The starting design is a nanobody that lies against a mostly helical face of its target, a co-chaperone DjlA N-terminal domain-containing protein from Myxococcota.

Target sequence: MSGYDTEALTEGQLGALIEIMFLAAFADGEFSAQEQDNFREVVSRLGDSRLTSDVLSGLMLRAAVQLEREGRSARLAAARTELQDLDARRIALALAADVAGADGIESREREQLKETARALEISDAELARLVGQA

Starting nanobody, numbered sequentially along the chain: EVQLVESGGGLVQPGGSLRLSCAASGRTFSSLSIGWFRQAPGQEREFVALIYANGGRTDYSDSAKGRFTISRDNAKNTVYLQMNSLKPEDTGVYFCAANYWDSDFKIYWGQGTQVTVSS

Folding the sequences together gives this model.
């Protein structure tokens, strides 16, 4: 059972969460089958009625094109702007870690999560706590 | 598999109008979110407008707001982009795209239609 409650978030904040999750999965320029499964599992556990299939499709279309045009750094900064509340940023980072499967020793996915944490103004120490001591 | 075919592009003077069409086949259209994107020469593709299946919700880029209107006709499996007050900077190839979140996470692109705004 997911402990994350998103009902208090605005639609803009919810969209920013989905974009952060998308960026974590799309980190290598493609979605792996595992990352696709992780993404669906995380969305299912959130259980937010606003995250219908068509909404998710639209958000992901937009995110993919914005990433191509503006790059990761700019999109992370845009998401940070939507996520003014620190608790919302912590949720976003935890969800990104779940989607990326960042429990592995190798290192690219972990480094990209560090970049995300910094963009969300979350310390490296707090990131380590969210994904466990690795 | 889904196929998307754009039409309606052409040459138009600044200040003019065009209506682009995106005809979809191969999957249930009425449940799809469909977007319009454009690419100017030497540039990356950029978002223009998005229409969601449920509720009729739409999103627009800053450059499109107030000038462009996206709409859908589910009986014809077609999404439209009405473009008014066209400017030279609107010149580019316009693509429609769909993504199937609950399936393969792939973005399906049309072949594109050229829009040229020039005096």
């Amino acid at each position: 059972m997911s402990g994350y409650d998103t009902e208090a978030l605005t639609e803009g904040q919810l969209g920013a969460l989905i974009e952060i999750m998308f960026l974590a999965a799309f980190a290598d320029g493609e979605f792996s089958a595992q990352e696709q499964d992780n993404f669906r599992e995380v969305v299912s556990r959130l259980g937010d009625s606003r995250l219908t299939s068509d909404v998710l499709s639209g958000l992901m279309l937009r995110a993919a094109v914005q990433l191509e045009r503006e790059g990761r750094s700019a999109r992370l900064a845009a998401a940070r702007t939507e996520l003014q509340d620190l608790d919302a940023r912590r949720i976003a980072l935890a969800l990104a870690a779940d989607v990326a499967g960042a429990d592995g020793i190798e290192s690219r996915e972990r480094e990209q999560l560090k970049e995300t944490a910094r963009a969300l103004e979350i310390s490296d120490a707090e990131l380590a706590r969210l994904v466990g001591q690795a | 598999e889904v196929q998307l075919v754009e039409s309606g592009g052409g040459l138009v003077q600044p200040g003019g109008s065009l209506r682009l069409s995106c005809a979809a086949s191969g999957r249930t259209f009425s449940s799809l979110s469909i977007g319009w994107f454009r690419q100017a020469p030497g540039q990356e593709r950029e978002f223009v407008a998005l229409i969601y299946a449920n509720g009729g919700r739409t999103d627009y880029s800053d450059s499109a707001k107030g000038r462009f209107t996206i709409s859908r006709d589910n009986a014809k499996n077609t999404v439209y982009l009405q473009m008014n007050s066209l400017k030279p900077e609107d010149t580019g190839v316009y693509f429609c795209a769909a993504n199937y979140w609950d399936s393969d996470f792939k973005i399906y692109w049309g072949q594109g239609t050229q829009v040229t705004v020039s005096s």

The binder's CDR3 sets W101 and F105 against the target around F39 and R40. CDR1 and CDR2 meet target D54, while framework residues follow the helix from target L61 to R69. All structures and changes in binding described here are computed from modelled interfaces, not measured.

Binder W101 rests against target F39, R40, V43, S53, L56 and S57. What does W101Q do?

Result: Predicted affinity decreases sharply, and the variant cannot be placed reliably on the target. Glutamine probably cannot replace the broad nonpolar surface of the indole ring.

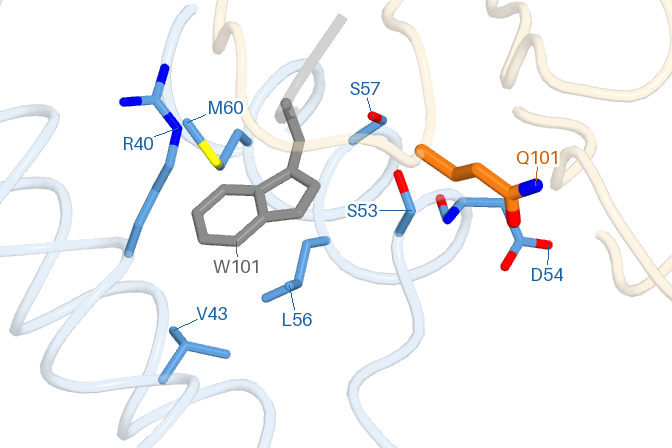
W101Q laid onto the earlier pose near target R40, V43 and L56, with the old side chain gray, the new one orange and target residues blue. In every panel, a dashed line is a polar contact in that particular model; the description keeps to bonds found in a majority of the models.

In CDR2, binder Y52 leans on target V55. How does Y52W fare?

Result: It comes out behind in the prediction. Tryptophan touches target D54, V55 and G58 and hydrogen-bonds to the backbone of D54 and V55, so the contacts alone do not explain the loss.

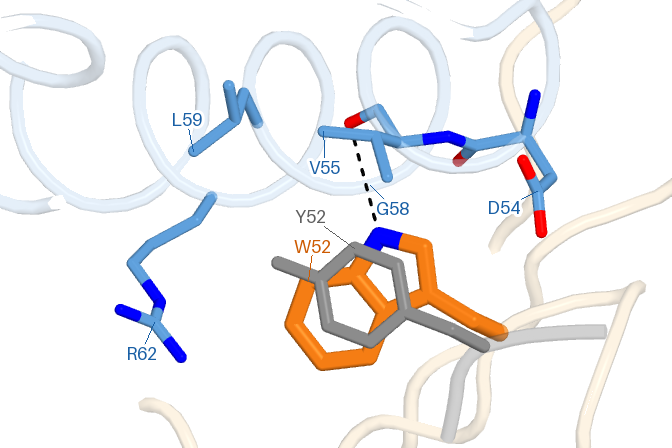
Y52W beside target D54, V55 and G58.

Binder F105 sits among target F31, Q36, F39, R40 and M60. What follows from F105V?

Result: The predicted effect is negative. Valine keeps only target F31 and M60, suggesting it is too small for this patch. The salt bridge from binder E46 to target R69 and the backbone hydrogen bond from binder A53 to target D54 also disappear.

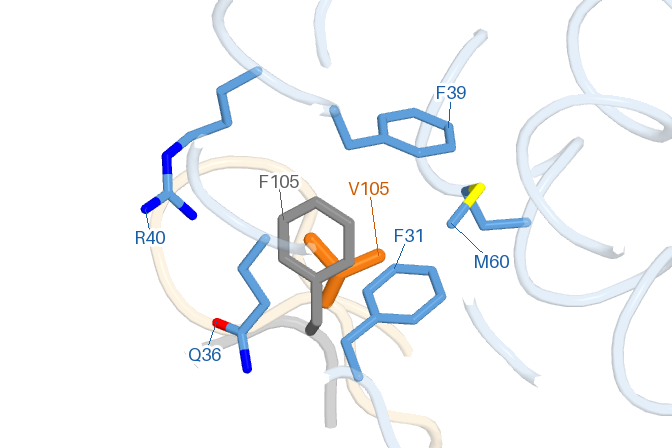
F105V among target F31, Q36, F39 and M60.

What if binder Y52, the neighbor of target V55, becomes aliphatic through Y52I?

Result: The mutation is computed to be unfavorable. Isoleucine meets target D54 instead of V55, and binder A53 loses its hydrogen bond to D54. A branched side chain may fit this helix less well than a flat ring.

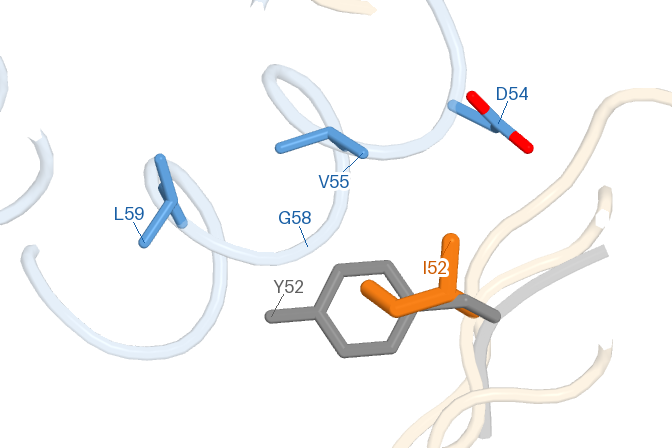
Y52I beside target D54 and V55.

Binder A53 in CDR2 touches target D54 and hydrogen-bonds to it through its backbone. What is the effect of A53P?

Result: The variant falls far behind in the prediction, with no dependable binding arrangement. Proline lacks an amide hydrogen and restricts the backbone, either of which could disrupt that bond.

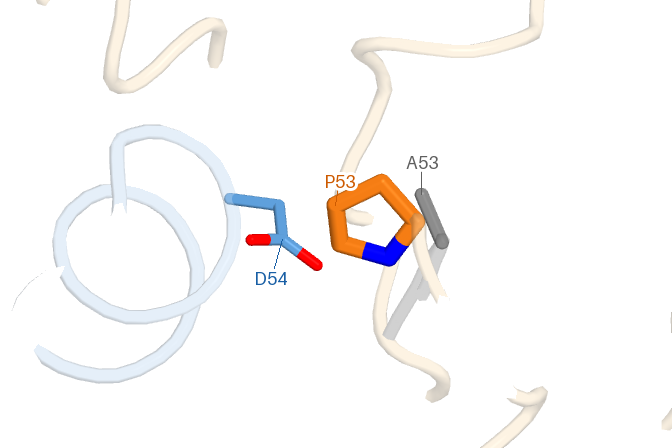
A53P laid onto the earlier pose beside target D54.

Binder S33 in CDR1 hydrogen-bonds to the backbone of target D54. How does S33K compare?

Result: The predicted effect is strongly negative, and the binder's placement becomes uncertain. Lysine is probably too long for a position so close to the helix.

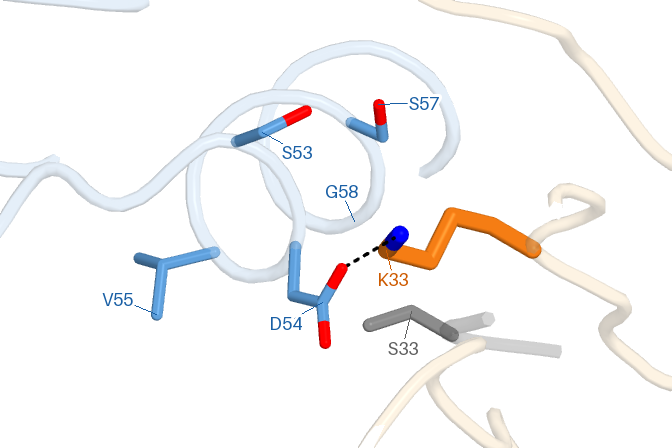
S33K near target D54, S57 and G58.

Binder G35, at the end of CDR1, only grazes target L61. What happens with G35Y?

Result: Predicted affinity decreases greatly, and no trustworthy complex emerges. There may be no room for a ring here.

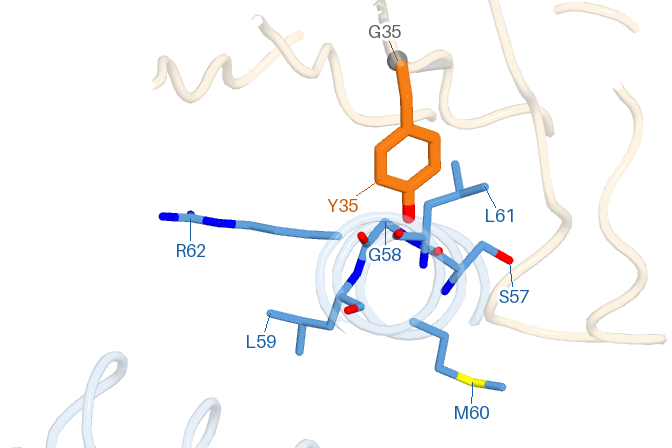
G35Y laid onto the earlier pose near target G58 and L61.

And G35F, which puts a ring without a hydroxyl at the same spot beside target L61?

Result: This too is computed to be highly unfavorable, leaving the pose unresolved. That points to bulk, rather than the hydroxyl, as the likely problem.

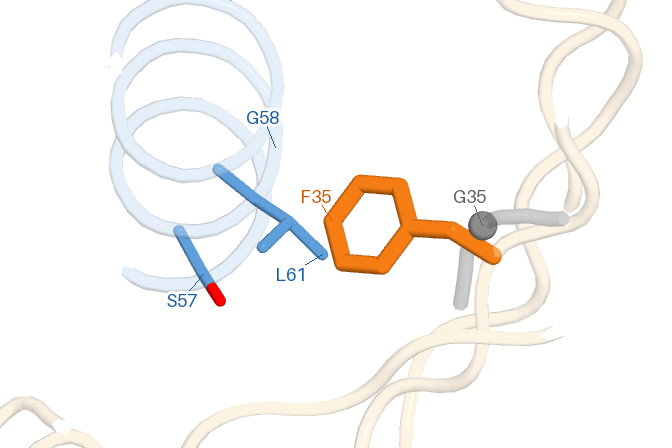
G35F near target S57, G58 and L61.

The backbone of binder S103 in CDR3 hydrogen-bonds to target R40. What does S103G do?

Result: It comes out behind in the prediction. Glycine loses that bond and only brushes target A33 and Q36. Elsewhere, hydrogen bonds to target S57 appear, while binder F37 leaves target L61 and binder A53 loses its bond to target D54. The more flexible loop may let the binder shift.

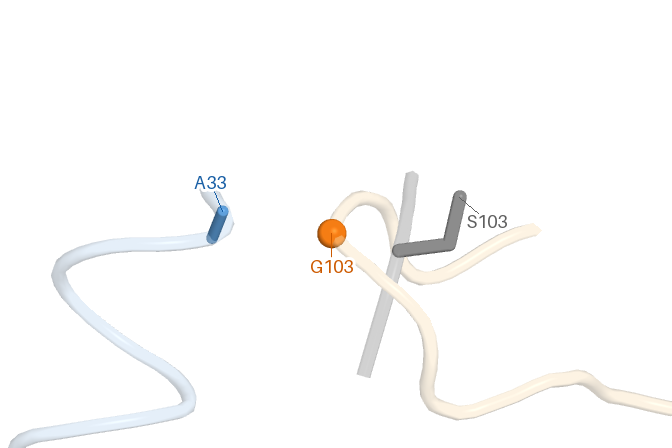
S103G near target A33, with the old binder laid onto the new pose.

How does S103A fare at the same position next to target R40?

Result: Predicted affinity is essentially unchanged. Alanine keeps the backbone bond, so the serine hydroxyl seems dispensable.

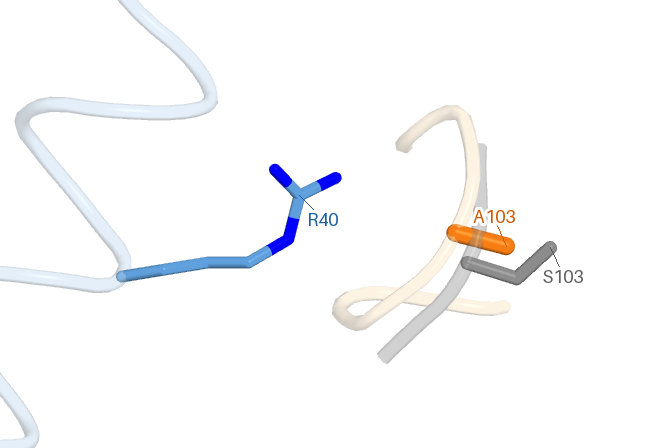
S103A beside target R40.

What about S103H, which places a larger side chain by target R40?

Result: The predicted effect is neutral. The backbone bond again survives, suggesting that it matters more than side-chain size in this design.

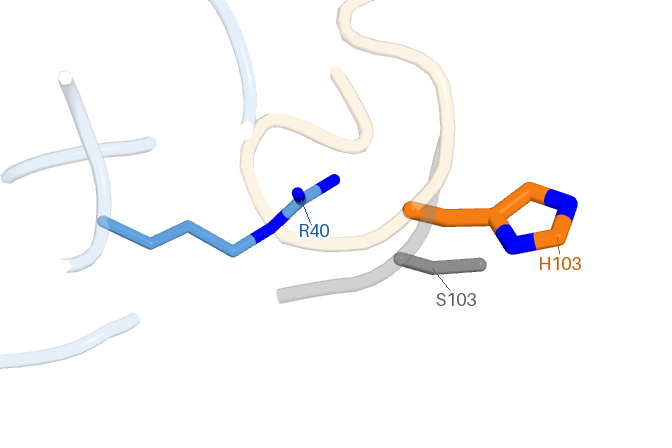
S103H beside target R40.

Y52F removes the hydroxyl from the binder tyrosine that rests on target V55. What is the outcome?

Result: Predicted affinity increases, and this variant replaces the starting design as the best design so far. Phenylalanine contacts target D54, V55 and G58, although binder F105 loses touch with target R40. Since tyrosine, tryptophan and isoleucine all do less well, the site seems to prefer a compact, wholly nonpolar ring.

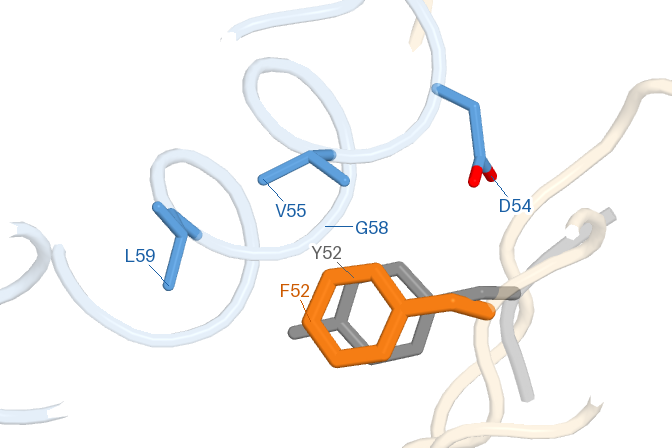
Y52F beside target D54, V55, G58 and L59.

With Y52F in place, binder S103 makes only faint contact with target R40. What does S103G do in this setting?

Result: It is computed to be favorable and joins Y52F in the best design so far. Glycine merely skims target Q36 and R40, but other contacts move. Binder F52 trades target D54 for L59, binder W101 trades target V43 for F31 and Q36, and binder S33 loses its bond to target D54. One possible reason for the reversal is that serine here has no bond to R40 left to lose.

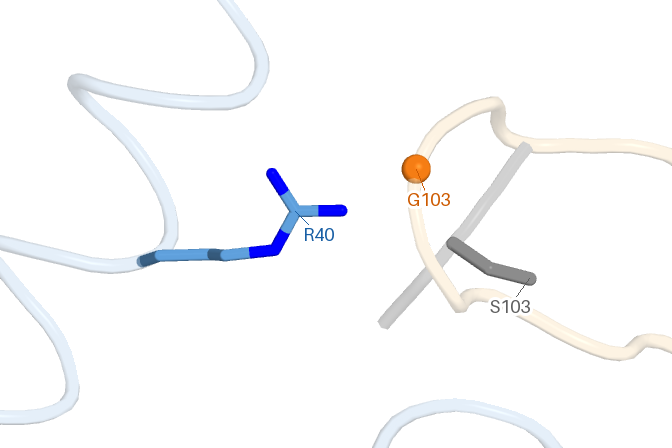
S103G beside target R40.

Binder N99 in CDR3 now lies against target S57 and hydrogen-bonds to its backbone. How does N99T compare?

Result: The predicted effect is negative. Threonine touches target S57 and L61 but lacks the backbone bond, probably because it is too short to reach. Binder N54 gains a hydrogen bond to target D54, while binder E44 draws away from target E68.

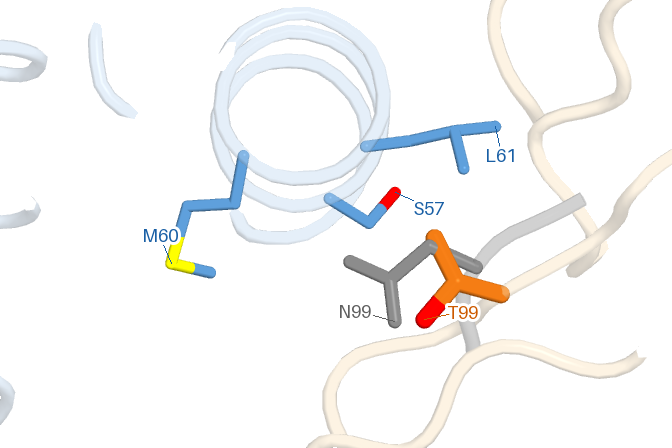
N99T near target S57, M60 and L61.

Binder S31 in CDR1 is just within reach of target D54. What follows from S31T?

Result: The variant comes out about level in the prediction and is not kept. Threonine makes the same marginal contact, so its extra methyl group apparently adds little.

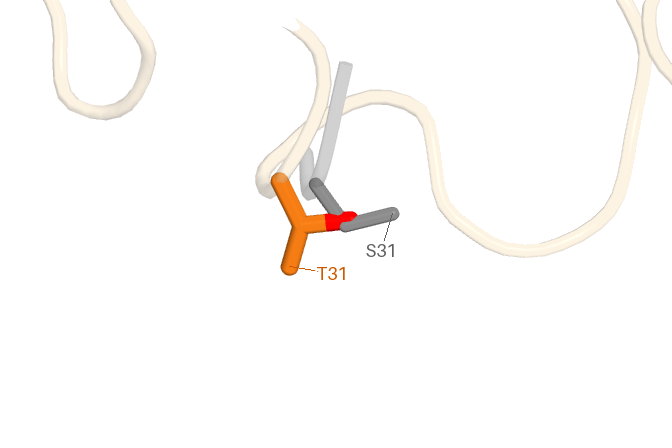
S31T, with no target residue close enough to be drawn.

Binder I107 in CDR3 sits against target L61. What happens with I107W?

Result: Predicted affinity decreases steeply, and the binding geometry is left in doubt. The indole is probably too large for the space beside the helix.

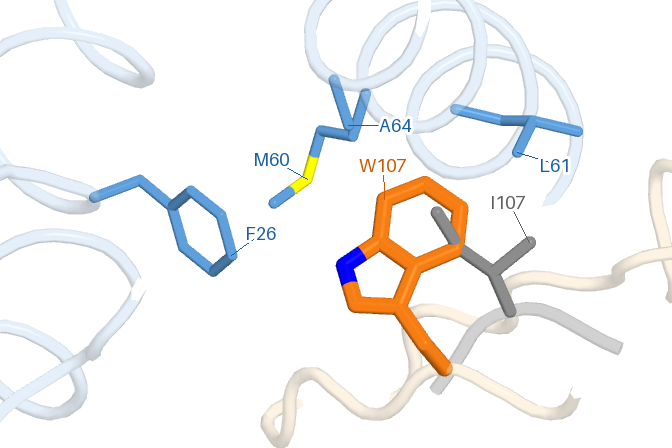
I107W near target M60, L61 and A64.

Binder D104 in CDR3 lightly touches target Q36. What is the effect of D104P?

Result: It comes out ahead in the prediction and is kept. Proline itself only grazes target Q36 and R40, but the backbone of binder G103 now hydrogen-bonds to R40. Binder W101 also shifts from target F31 and Q36 to V43 and S53. Proline may help by holding the loop in a suitable shape.

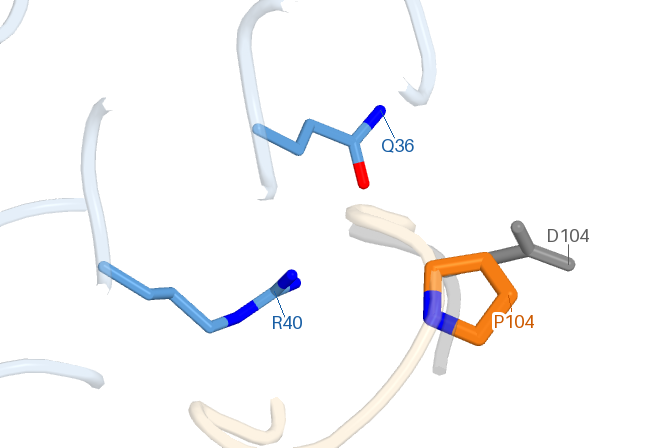
D104P beside target Q36 and R40.

The best design overall combines Y52F, S103G and D104P. It is far ahead of the starting design in the prediction, and its interface is modelled with confidence.

Final sequence: EVQLVESGGGLVQPGGSLRLSCAASGRTFSSLSIGWFRQAPGQEREFVALIFANGGRTDYSDSAKGRFTISRDNAKNTVYLQMNSLKPEDTGVYFCAANYWDGPFKIYWGQGTQVTVSS

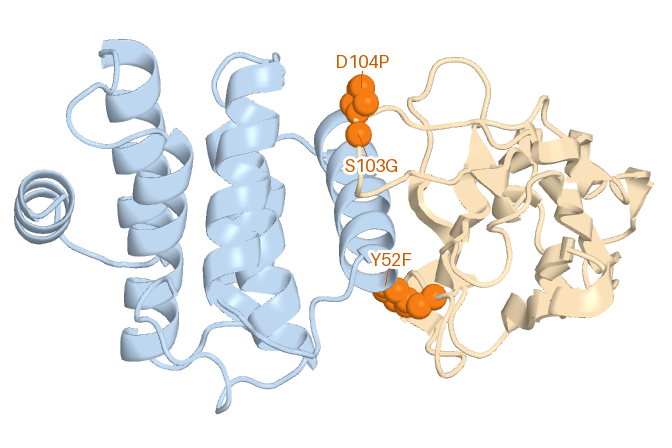
The whole final complex, with the target pale blue, the binder pale orange and the side chains that differ from the start as orange spheres.

Against this target, the predictions favor large aromatic anchors in CDR3: W101 on target F39, R40, V43 and L56, and F105 on target F31, Q36 and M60. In CDR2 they favor phenylalanine at 52, facing target V55, G58 and L59. With that ring in place, glycine at binder 103 followed by proline at 104 is preferred, probably for loop shape.

Close to the target helix, the predictions favor keeping binder S33 and A53 for their hydrogen bonds to target D54, binder N99 beside target S57, and binder G35 and I107 near target L61. The modelled interface also includes framework aromatics along target L61 to Q66, and salt bridges from binder E46, R57 and D59 to target R69, E11 and R62, respectively, though no variant tests these directly.

The changes to avoid in the binder, according to the predictions, are shrinking the anchors at 101 and 105, adding bulk at 33, 35 or 107, and placing tryptophan or isoleucine at 52, proline at 53 or threonine at 99.